Researcher: The target is a DUF4468 domain-containing protein from Bacteroidota, and the binder is a nanobody. Where does it sit?

Modeller: Against a helical face and an extended stretch near the target's C-terminus. All structures and outcomes here are computed, not measured.

Researcher: Here are the sequences, each numbered sequentially rather than by an antibody scheme.

Target: MNTTKNSTLNNLKAFSIVLFLTLLNTSVFSQKEEYQEPQLPIDQESKLITYTKVVDVTANKDSLYNKGQIWFHKFYKNPTGVIREQDAASGKILGKHQIKILNAADKNGVQTMKGIVQYTITTQFKDNKARIVISEINLKSTSYTPIENWLDKTAKDFSPKNYFYLDHINKQLLDVIANFESFIKEQTKVKKDEW

Starting nanobody: QVQLQESGGGLVQPGGSLRLSCAASGLTSDDYFMSWYRQAPGKERELVATTYSFLPSSQYADSVKGRFTISRDNAKNTVSLQMNSLKPEDTAVYYCNLYAYESGSFTEYWGQGTQVTVSS

Folding the sequences together gives this model.
């Protein structure tokens, strides 16, 4: 009786120790192995991360500019806070927006906040063309802190986790570009005007 | 289905005033813009003014700034163009235009037009 009880307790302790060590090792290796440098659109002249798309579409400038006004109104929750410049004569709408950056999920799937990234969005409309540029991408801080600083491997505070944040930013900004393109390309239905 | 009906055109002397109206019926979208276009004989149709359902500001062609005012009356679903200090160059057929955004697409509507003639 006592020998059977001791054997069962020893097996349970050994199983618990092995399971605990396995879980710790899995968590450590999983986090470290997932951070790869993302492919980012870097402007060759400025060396800054810049997203640019030219959309070809058959429409006049004034129609495209007005569609752009609707796009800002529908895409952003607070378009009045986003739009900073708008000029129908030049066909320009410029905005500034913030995106939340999250840390990687922990073992329970919980993501804590890393910070806020700000960007400038510039749309320009001409006959048969719309252009979207996302630039001036910076970390919200007491001083201007461009996200390109996260690519500097010589920085004292460099971390491979920087690549996780840059990848998250890249995916979100590519989604903005794709949404704008899809919206501007949407065909206008011409109503048949019959009585 | 949206239908647009313009009114208020006519003959006026230089320096005079007219008020155009465009009544919209059947409009169900909250996301739209309305414009006045004009077309003089032998010329292409040109934008005159735009008002938005979702912005307080309006846009004007340079040639009419300070003389024309576009306004909206939500209660009557009516857009108006007040035209002051009219010039012979303002002589054209004036068209009401609507772009409505609904369910991921745009629909464009045109009125029939109303004649404005500025002549001494």
């Amino acid at each position: 009786m006592n020998t059977t009880k001791n054997s069962t307790l020893n097996n349970l302790k050994a199983f618990s120790i092995v399971l605990f060590l396995t879980l710790l090792n899995t968590s450590v290796f999983s986090q470290k192995e997932e951070y790869q440098e993302p492919q980012l659109p870097i402007d060759q002249e400025s060396k800054l991360i810049t997203y640019t798309k030219v959309v070809d579409v058959t429409a006049n400038k004034d129609s495209l500019y007005n569609k752009g006004q609707i796009w800002f109104h529908k895409f952003y929750k607070n378009p009045t806070g986003v739009i900073r410049e708008q000029d129908a004569a030049s066909g320009k709408i410029l905005g500034k927006h913030q995106i939340k950056i999250l840390n990687a999920a922990d073992k329970n799937g919980v993501q804590t906040m890393k910070g806020i990234v700000q960007y400038t969005i510039t749309t320009q409309f001409k006959d048969n063309k719309a252009r979207i540029v996302i630039s001036e991408i910076n970390l919200k801080s007491t001083s201007y802190t461009p996200i390109e600083n996260w690519l500097d491997k010589t920085a004292k505070d460099f971390s491979p986790k920087n690549y996780f944040y840059l990848d998250h930013i890249n995916k979100q900004l590519l989604d903005v570009i794709a949404n704008f393109e899809s919206f501007i390309k949407e065909q206008t239905k011409v109503k048949k005007d019959e009585w | 289905q949206v239908q647009l009906q313009e009114s208020g055109g006519g003959l006026v002397q230089p320096g005079g005033s007219l008020r155009l109206s465009c009544a919209a019926s059947g409009l169900t979208s909250d996301d739209y813009f309305m414009s006045w276009y004009r077309q003089a004989p032998g010329k292409e149709r040109e934008l005159v003014a735009t008002t938005y359902s979702f912005l307080p500001s309006s846009q004007y062609a340079d040639s009419v700034k300070g003389r024309f005012t576009i306004s909206r009356d939500n209660a009557k679903n009516t857009v108006s163009l007040q035209m002051n200090s009219l010039k012979p160059e303002d002589t054209a057929v004036y068209y009401c235009n609507l772009y409505a955004y609904e369910s991921g697409s745009f629909t464009e509507y045109w009125g029939q037009g109303t004649q404005v003639t500025v002549s001494s």

What does F33L/S105V/E108L do?

Modeller: It ranks worse than the starting design, which remains the parent. In CDR1, L33 meets target N66 and I70 as the phenylalanine does. In CDR3, residue 105 shifts from target E186 to K189, while L108 keeps its backbone hydrogen bonds to K189 and K191 and adds contact with V190. Binder T107 loses touch with K189, but no single change can be blamed.

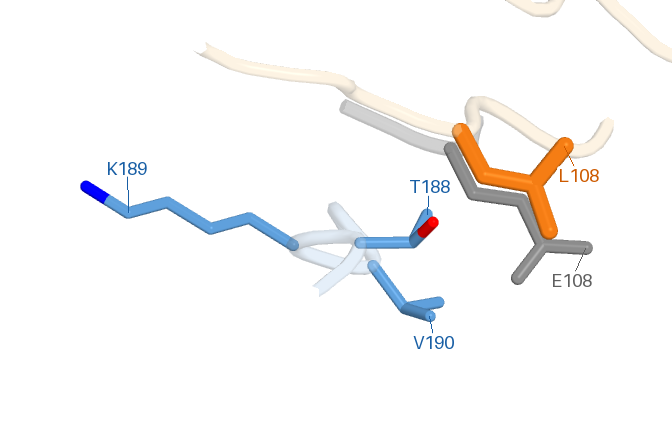
E108L beside target T188, K189 and V190, with the old side chain gray, the new one orange and the target's residues blue. These views use one predicted model apiece and draw its polar contacts as dashes; a bond that most other predictions lack is treated as absent in the text.

Researcher: And S105I/E108Q?

Modeller: Predicted affinity is lower, so the parent stays. Again residue 105 trades target E186 for K189, and residue 108 keeps its backbone bonds while reaching V190. Both variants remove a negative charge near target lysines, which may be the shared cost.

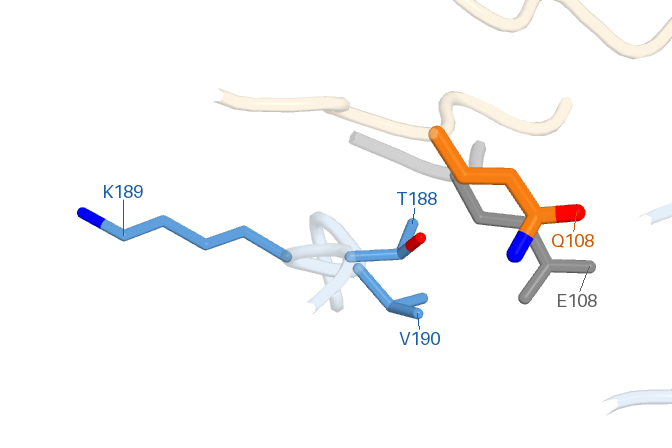
E108Q with target T188, K189 and V190.

Researcher: What about F54K/F106Y?

Modeller: It ranks far worse and is dropped, with no reliable placement on the target. In the parent, F54 in CDR2 lies against target Q69, I70 and H73, and F106 in CDR3 nestles among K67, I70, F183 and T188. A charge at the first spot or a hydroxyl at the second could disturb these nonpolar contacts.

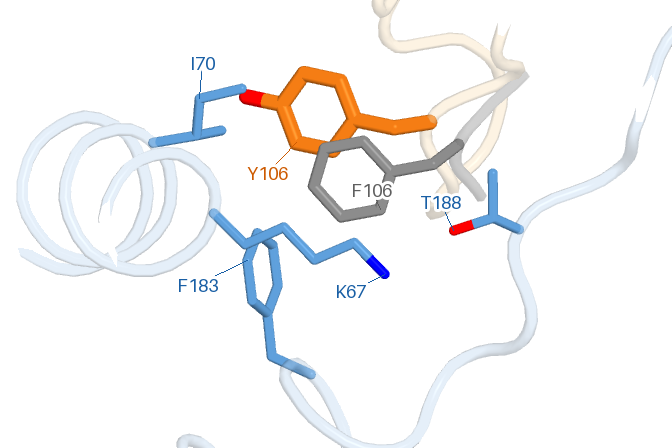
F106Y laid onto the parent's pose, with target K67, I70, F183 and T188.

Researcher: How does S29F fare?

Modeller: Predicted affinity decreases, and S29 stays. Neither side chain at this CDR1 position touches the target consistently, so the contacts don't explain the loss.

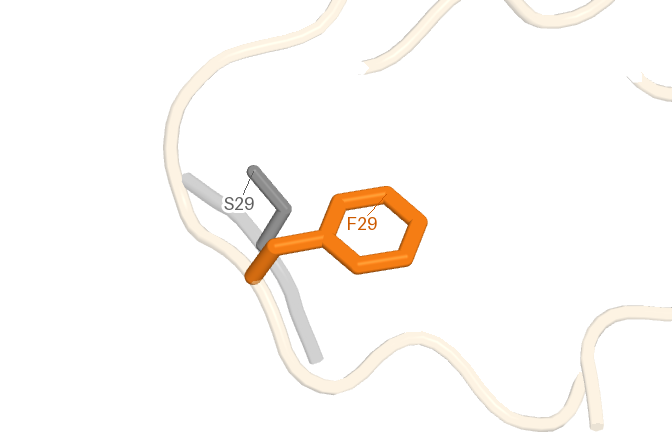
S29F, with no target residue near enough to draw.

Researcher: What happens with L55D/G104K?

Modeller: Predicted affinity increases, making this the parent. In CDR2, L55 rests against target Q69, whereas D55 meets H73, a polar neighbor that may suit a carboxylate. In CDR3, residue 104 only grazes target E186 either way. The lysine might add some electrostatic attraction, but the credit can't be divided.

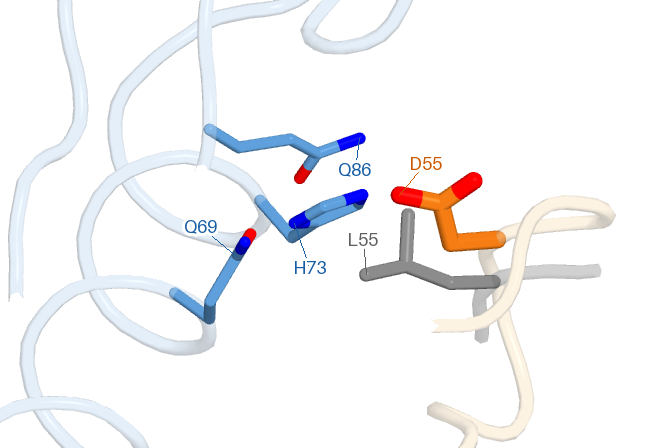
L55D with target Q69, H73 and Q86.

Researcher: And F33N/Q59I?

Modeller: That pair is expected to reduce affinity sharply and is discarded. The parent's F33 covers target N66, Q69 and I70, and its Q59 in CDR2 lies by Q86 and A88. The variant's position is too uncertain to read contacts from. Asparagine may be too short to replace the ring, or isoleucine may fit poorly beside the polar Q86.

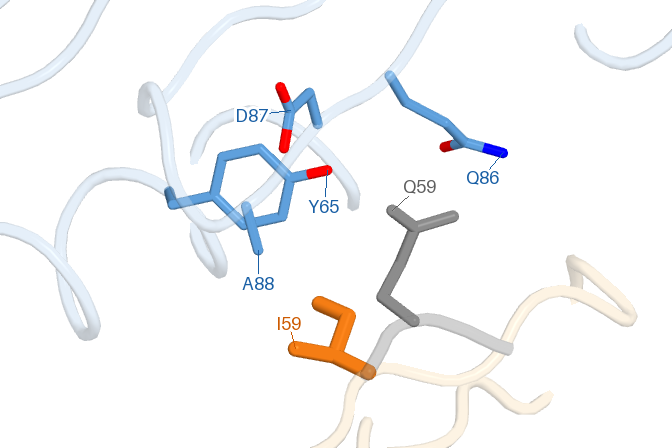
Q59I with target Y65, Q86, D87 and A88.

Researcher: What does F54L do alone?

Modeller: Predicted affinity is much higher, and it becomes the parent. By this stage F54 only brushes target H73, whereas leucine settles against it. Binder D55 also gains a hydrogen bond to target Q86, and binder Q59 one to the backbone of A88. The smaller side chain probably lets CDR2 seat more closely.

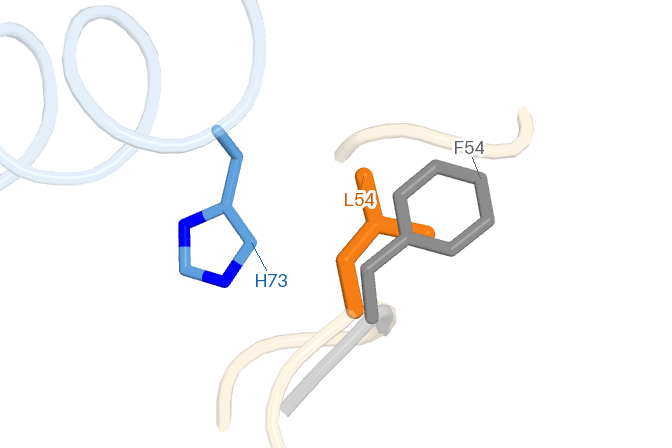
F54L beside target H73.

Researcher: How about Y52D/Y101E/F106G?

Modeller: It ranks far worse, so the parent stands. No dependable complex emerges once these rings go: Y52 in CDR2 against target Q69, I70 and H73, Y101 in CDR3 against I70, K74 and F183, and F106 against I70, F183 and their neighbors. Acids and glycine presumably can't cover that hydrophobic patch.

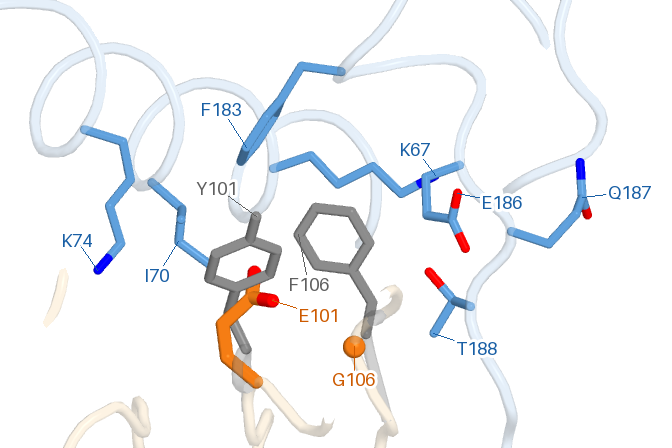
F106G and Y101E laid onto the parent's pose, with target residues including I70, K74 and F183.

Researcher: And F33W/Y52F/S105A?

Modeller: Predicted affinity is far lower, with no trustworthy pose, and nothing carries forward. The parent's F33 and Y52 share target Q69 and I70, so tryptophan could crowd that space, or the lost hydroxyl could matter. Binder S105 hardly reaches target K189, making it a less obvious suspect.

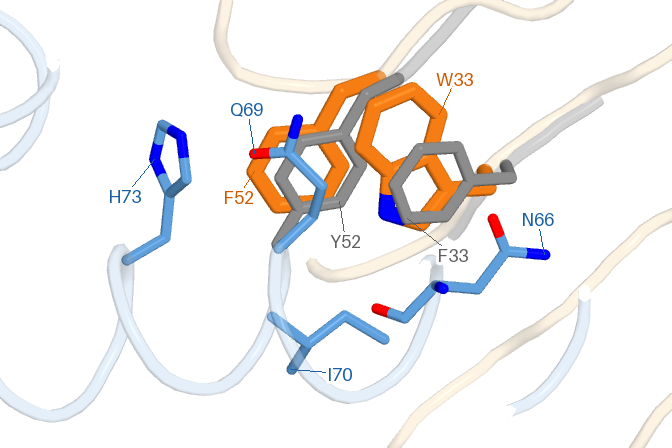
F33W and Y52F with target N66, Q69, I70 and H73.

Researcher: What comes of Y52W/Y109L?

Modeller: A large decrease in predicted affinity, leaving the parent in place. W52 still meets target Q69, I70 and H73, and L109 in CDR3 still meets K191, just as the tyrosines do. With the partners unchanged, the contacts offer no explanation.

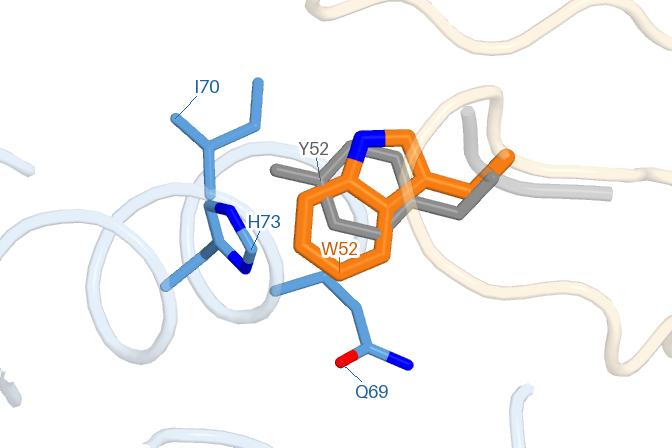
Y52W with target Q69, I70 and H73.

Researcher: And L54P/F106L/T107I?

Modeller: This ranks far worse and is set aside, its binding mode unresolved. Proline could distort CDR2 where L54 meets target H73. Leucine may underfill the space F106 occupies by target I70 and F183, and isoleucine removes the hydroxyl of T107, which lies along target K189 and K191. Any of these could contribute.

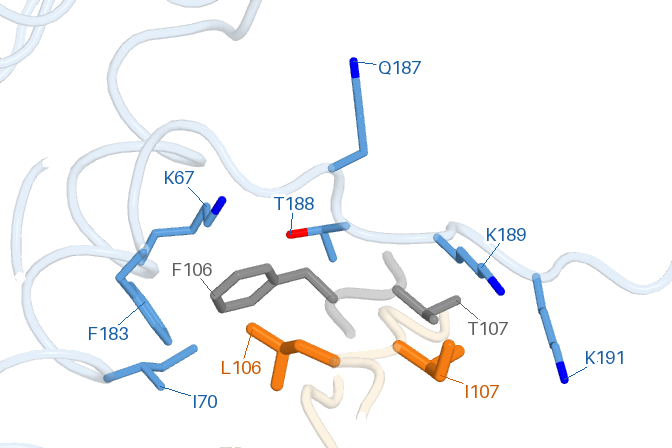
F106L and T107I with target residues including I70, F183, K189 and K191.

Researcher: What about Y52I/Y99R/Y101N?

Modeller: Predicted affinity decreases steeply, and the parent is kept. Its Y99 in CDR3 hydrogen-bonds to target S63 and T188 and lies against N66, K67 and I70, while Y52 and Y101 also touch I70. The variant can't be placed with confidence, plausibly because it strips rings from around I70 and puts an arginine near K67.

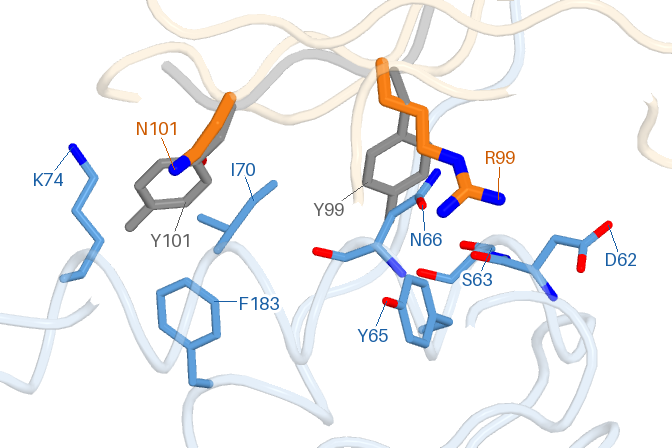
Y99R and Y101N laid onto the parent's pose, with target residues including S63, N66, I70 and F183.

Researcher: How does F33Q/Y99F/S105I do?

Modeller: It is expected to enhance affinity and takes over as the parent. Q33 stays against target N66 and I70 and makes hydrogen bonds a phenyl ring cannot, to Q69 and the backbone of N66. F99 gives up the tyrosine's hydrogen bonds but keeps its neighbors. I105 leans on target K189, which serine scarcely reaches. Elsewhere, binder D55 gains a hydrogen bond to target H73, and framework L47 meets target A88. The gain belongs to the combination, and S105I also appears in an earlier variant that ranks worse.

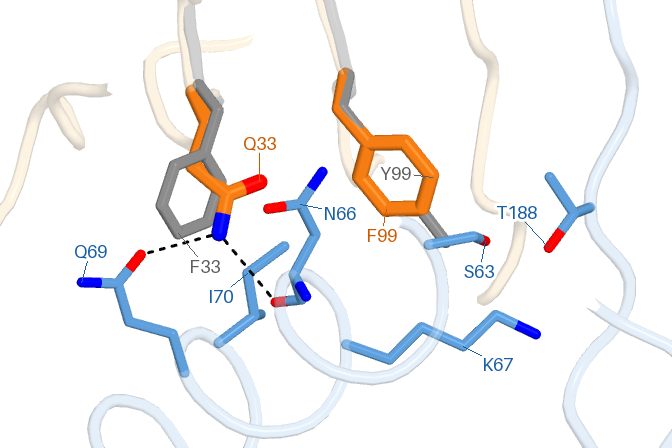
Y99F and F33Q with target S63, N66, K67, Q69, I70 and T188.

Researcher: And L54G/F99L/F106Y?

Modeller: It ranks far worse and isn't kept. The nanobody adopts a different pose, and residue 54 loses its backbone hydrogen bond to target H73. Residues 99 and 106 leave target K67 and I70: L99 meets target Y35, P160 and K161, while Y106 hydrogen-bonds to K153 and the Y35 backbone. Together the changes seem to undermine the original fit.

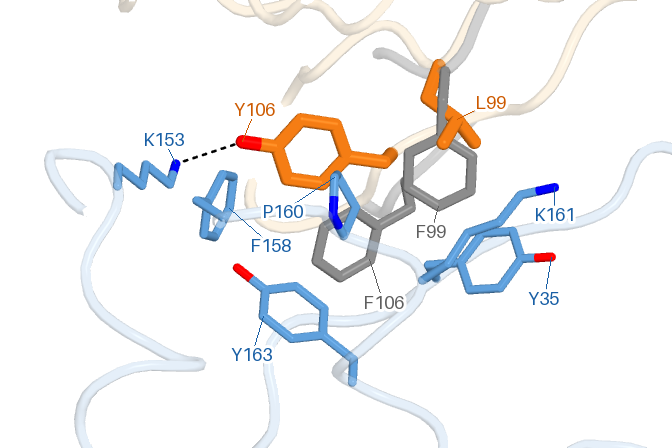
F106Y and F99L, with the old binder laid onto the new pose near target Y35, K153, F158, P160, K161 and Y163.

Researcher: What about L54I/F99L/F106V?

Modeller: Predicted affinity is much lower, so the parent holds. The pose again differs, with I54 making no lasting contact, L99 against target F158 and P160, and V106 against P160 and Y163. Both relocated variants share F99L, but each also alters binder positions 54 and 106, so the cause isn't isolated.

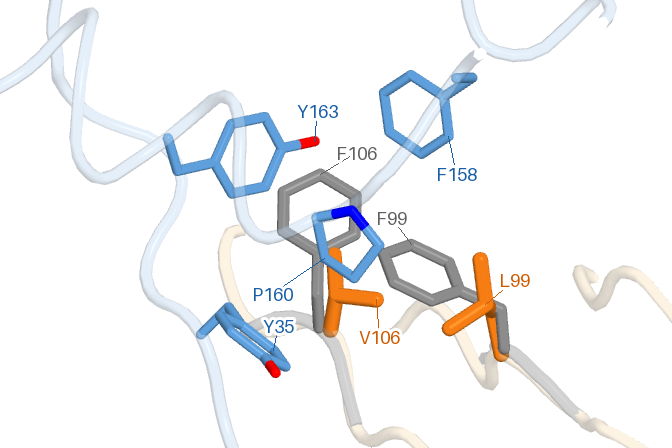
F106V and F99L, with the old binder laid onto the new pose near target Y35, F158, P160 and Y163.

Researcher: Which design is best overall?

Modeller: The one carrying F33Q/F54L/L55D/Y99F/G104K/S105I. It ranks far better than the start, and its interface is predicted with confidence.

Final nanobody: QVQLQESGGGLVQPGGSLRLSCAASGLTSDDYQMSWYRQAPGKERELVATTYSLDPSSQYADSVKGRFTISRDNAKNTVSLQMNSLKPEDTAVYYCNLFAYESKIFTEYWGQGTQVTVSS

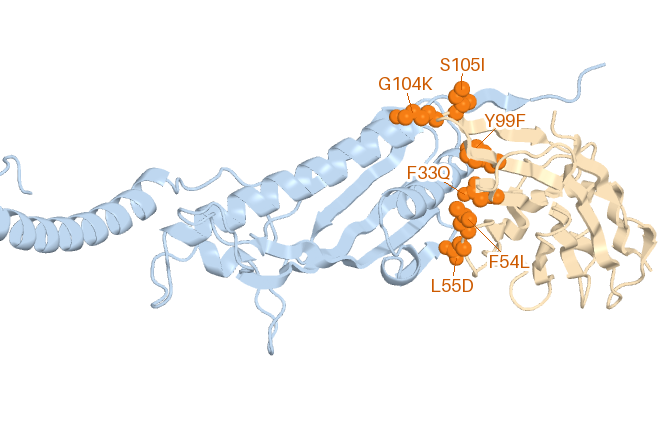
The final complex, with the target pale blue, the binder pale orange and side chains that differ from the start as orange spheres.

Researcher: So what does this target want from a binder?

Modeller: The predictions favor aromatic cover around target I70 and F183, supplied by binder Y52, F99, Y101 and F106. Binder residues 106 and 108 pair through their backbones with the target's Q187 to K191 stretch, and keeping E108 near its lysines seems sensible. Polar partners suit the surroundings: binder Q33 for target N66 and Q69, D55 for H73 and Q86, Q59 near Q86 and A88, and D31 for a salt bridge with K74. The clearest single gain is leucine over phenylalanine at binder position 54, beside target H73.

The predictions disfavor phenylalanine at binder position 29, and every variant that replaces Y52, Y101 or F106 or removes the ring at 99 ranks far worse. Those replacements always come with other changes, so the warning is firmer for the aromatic cluster than for any one member.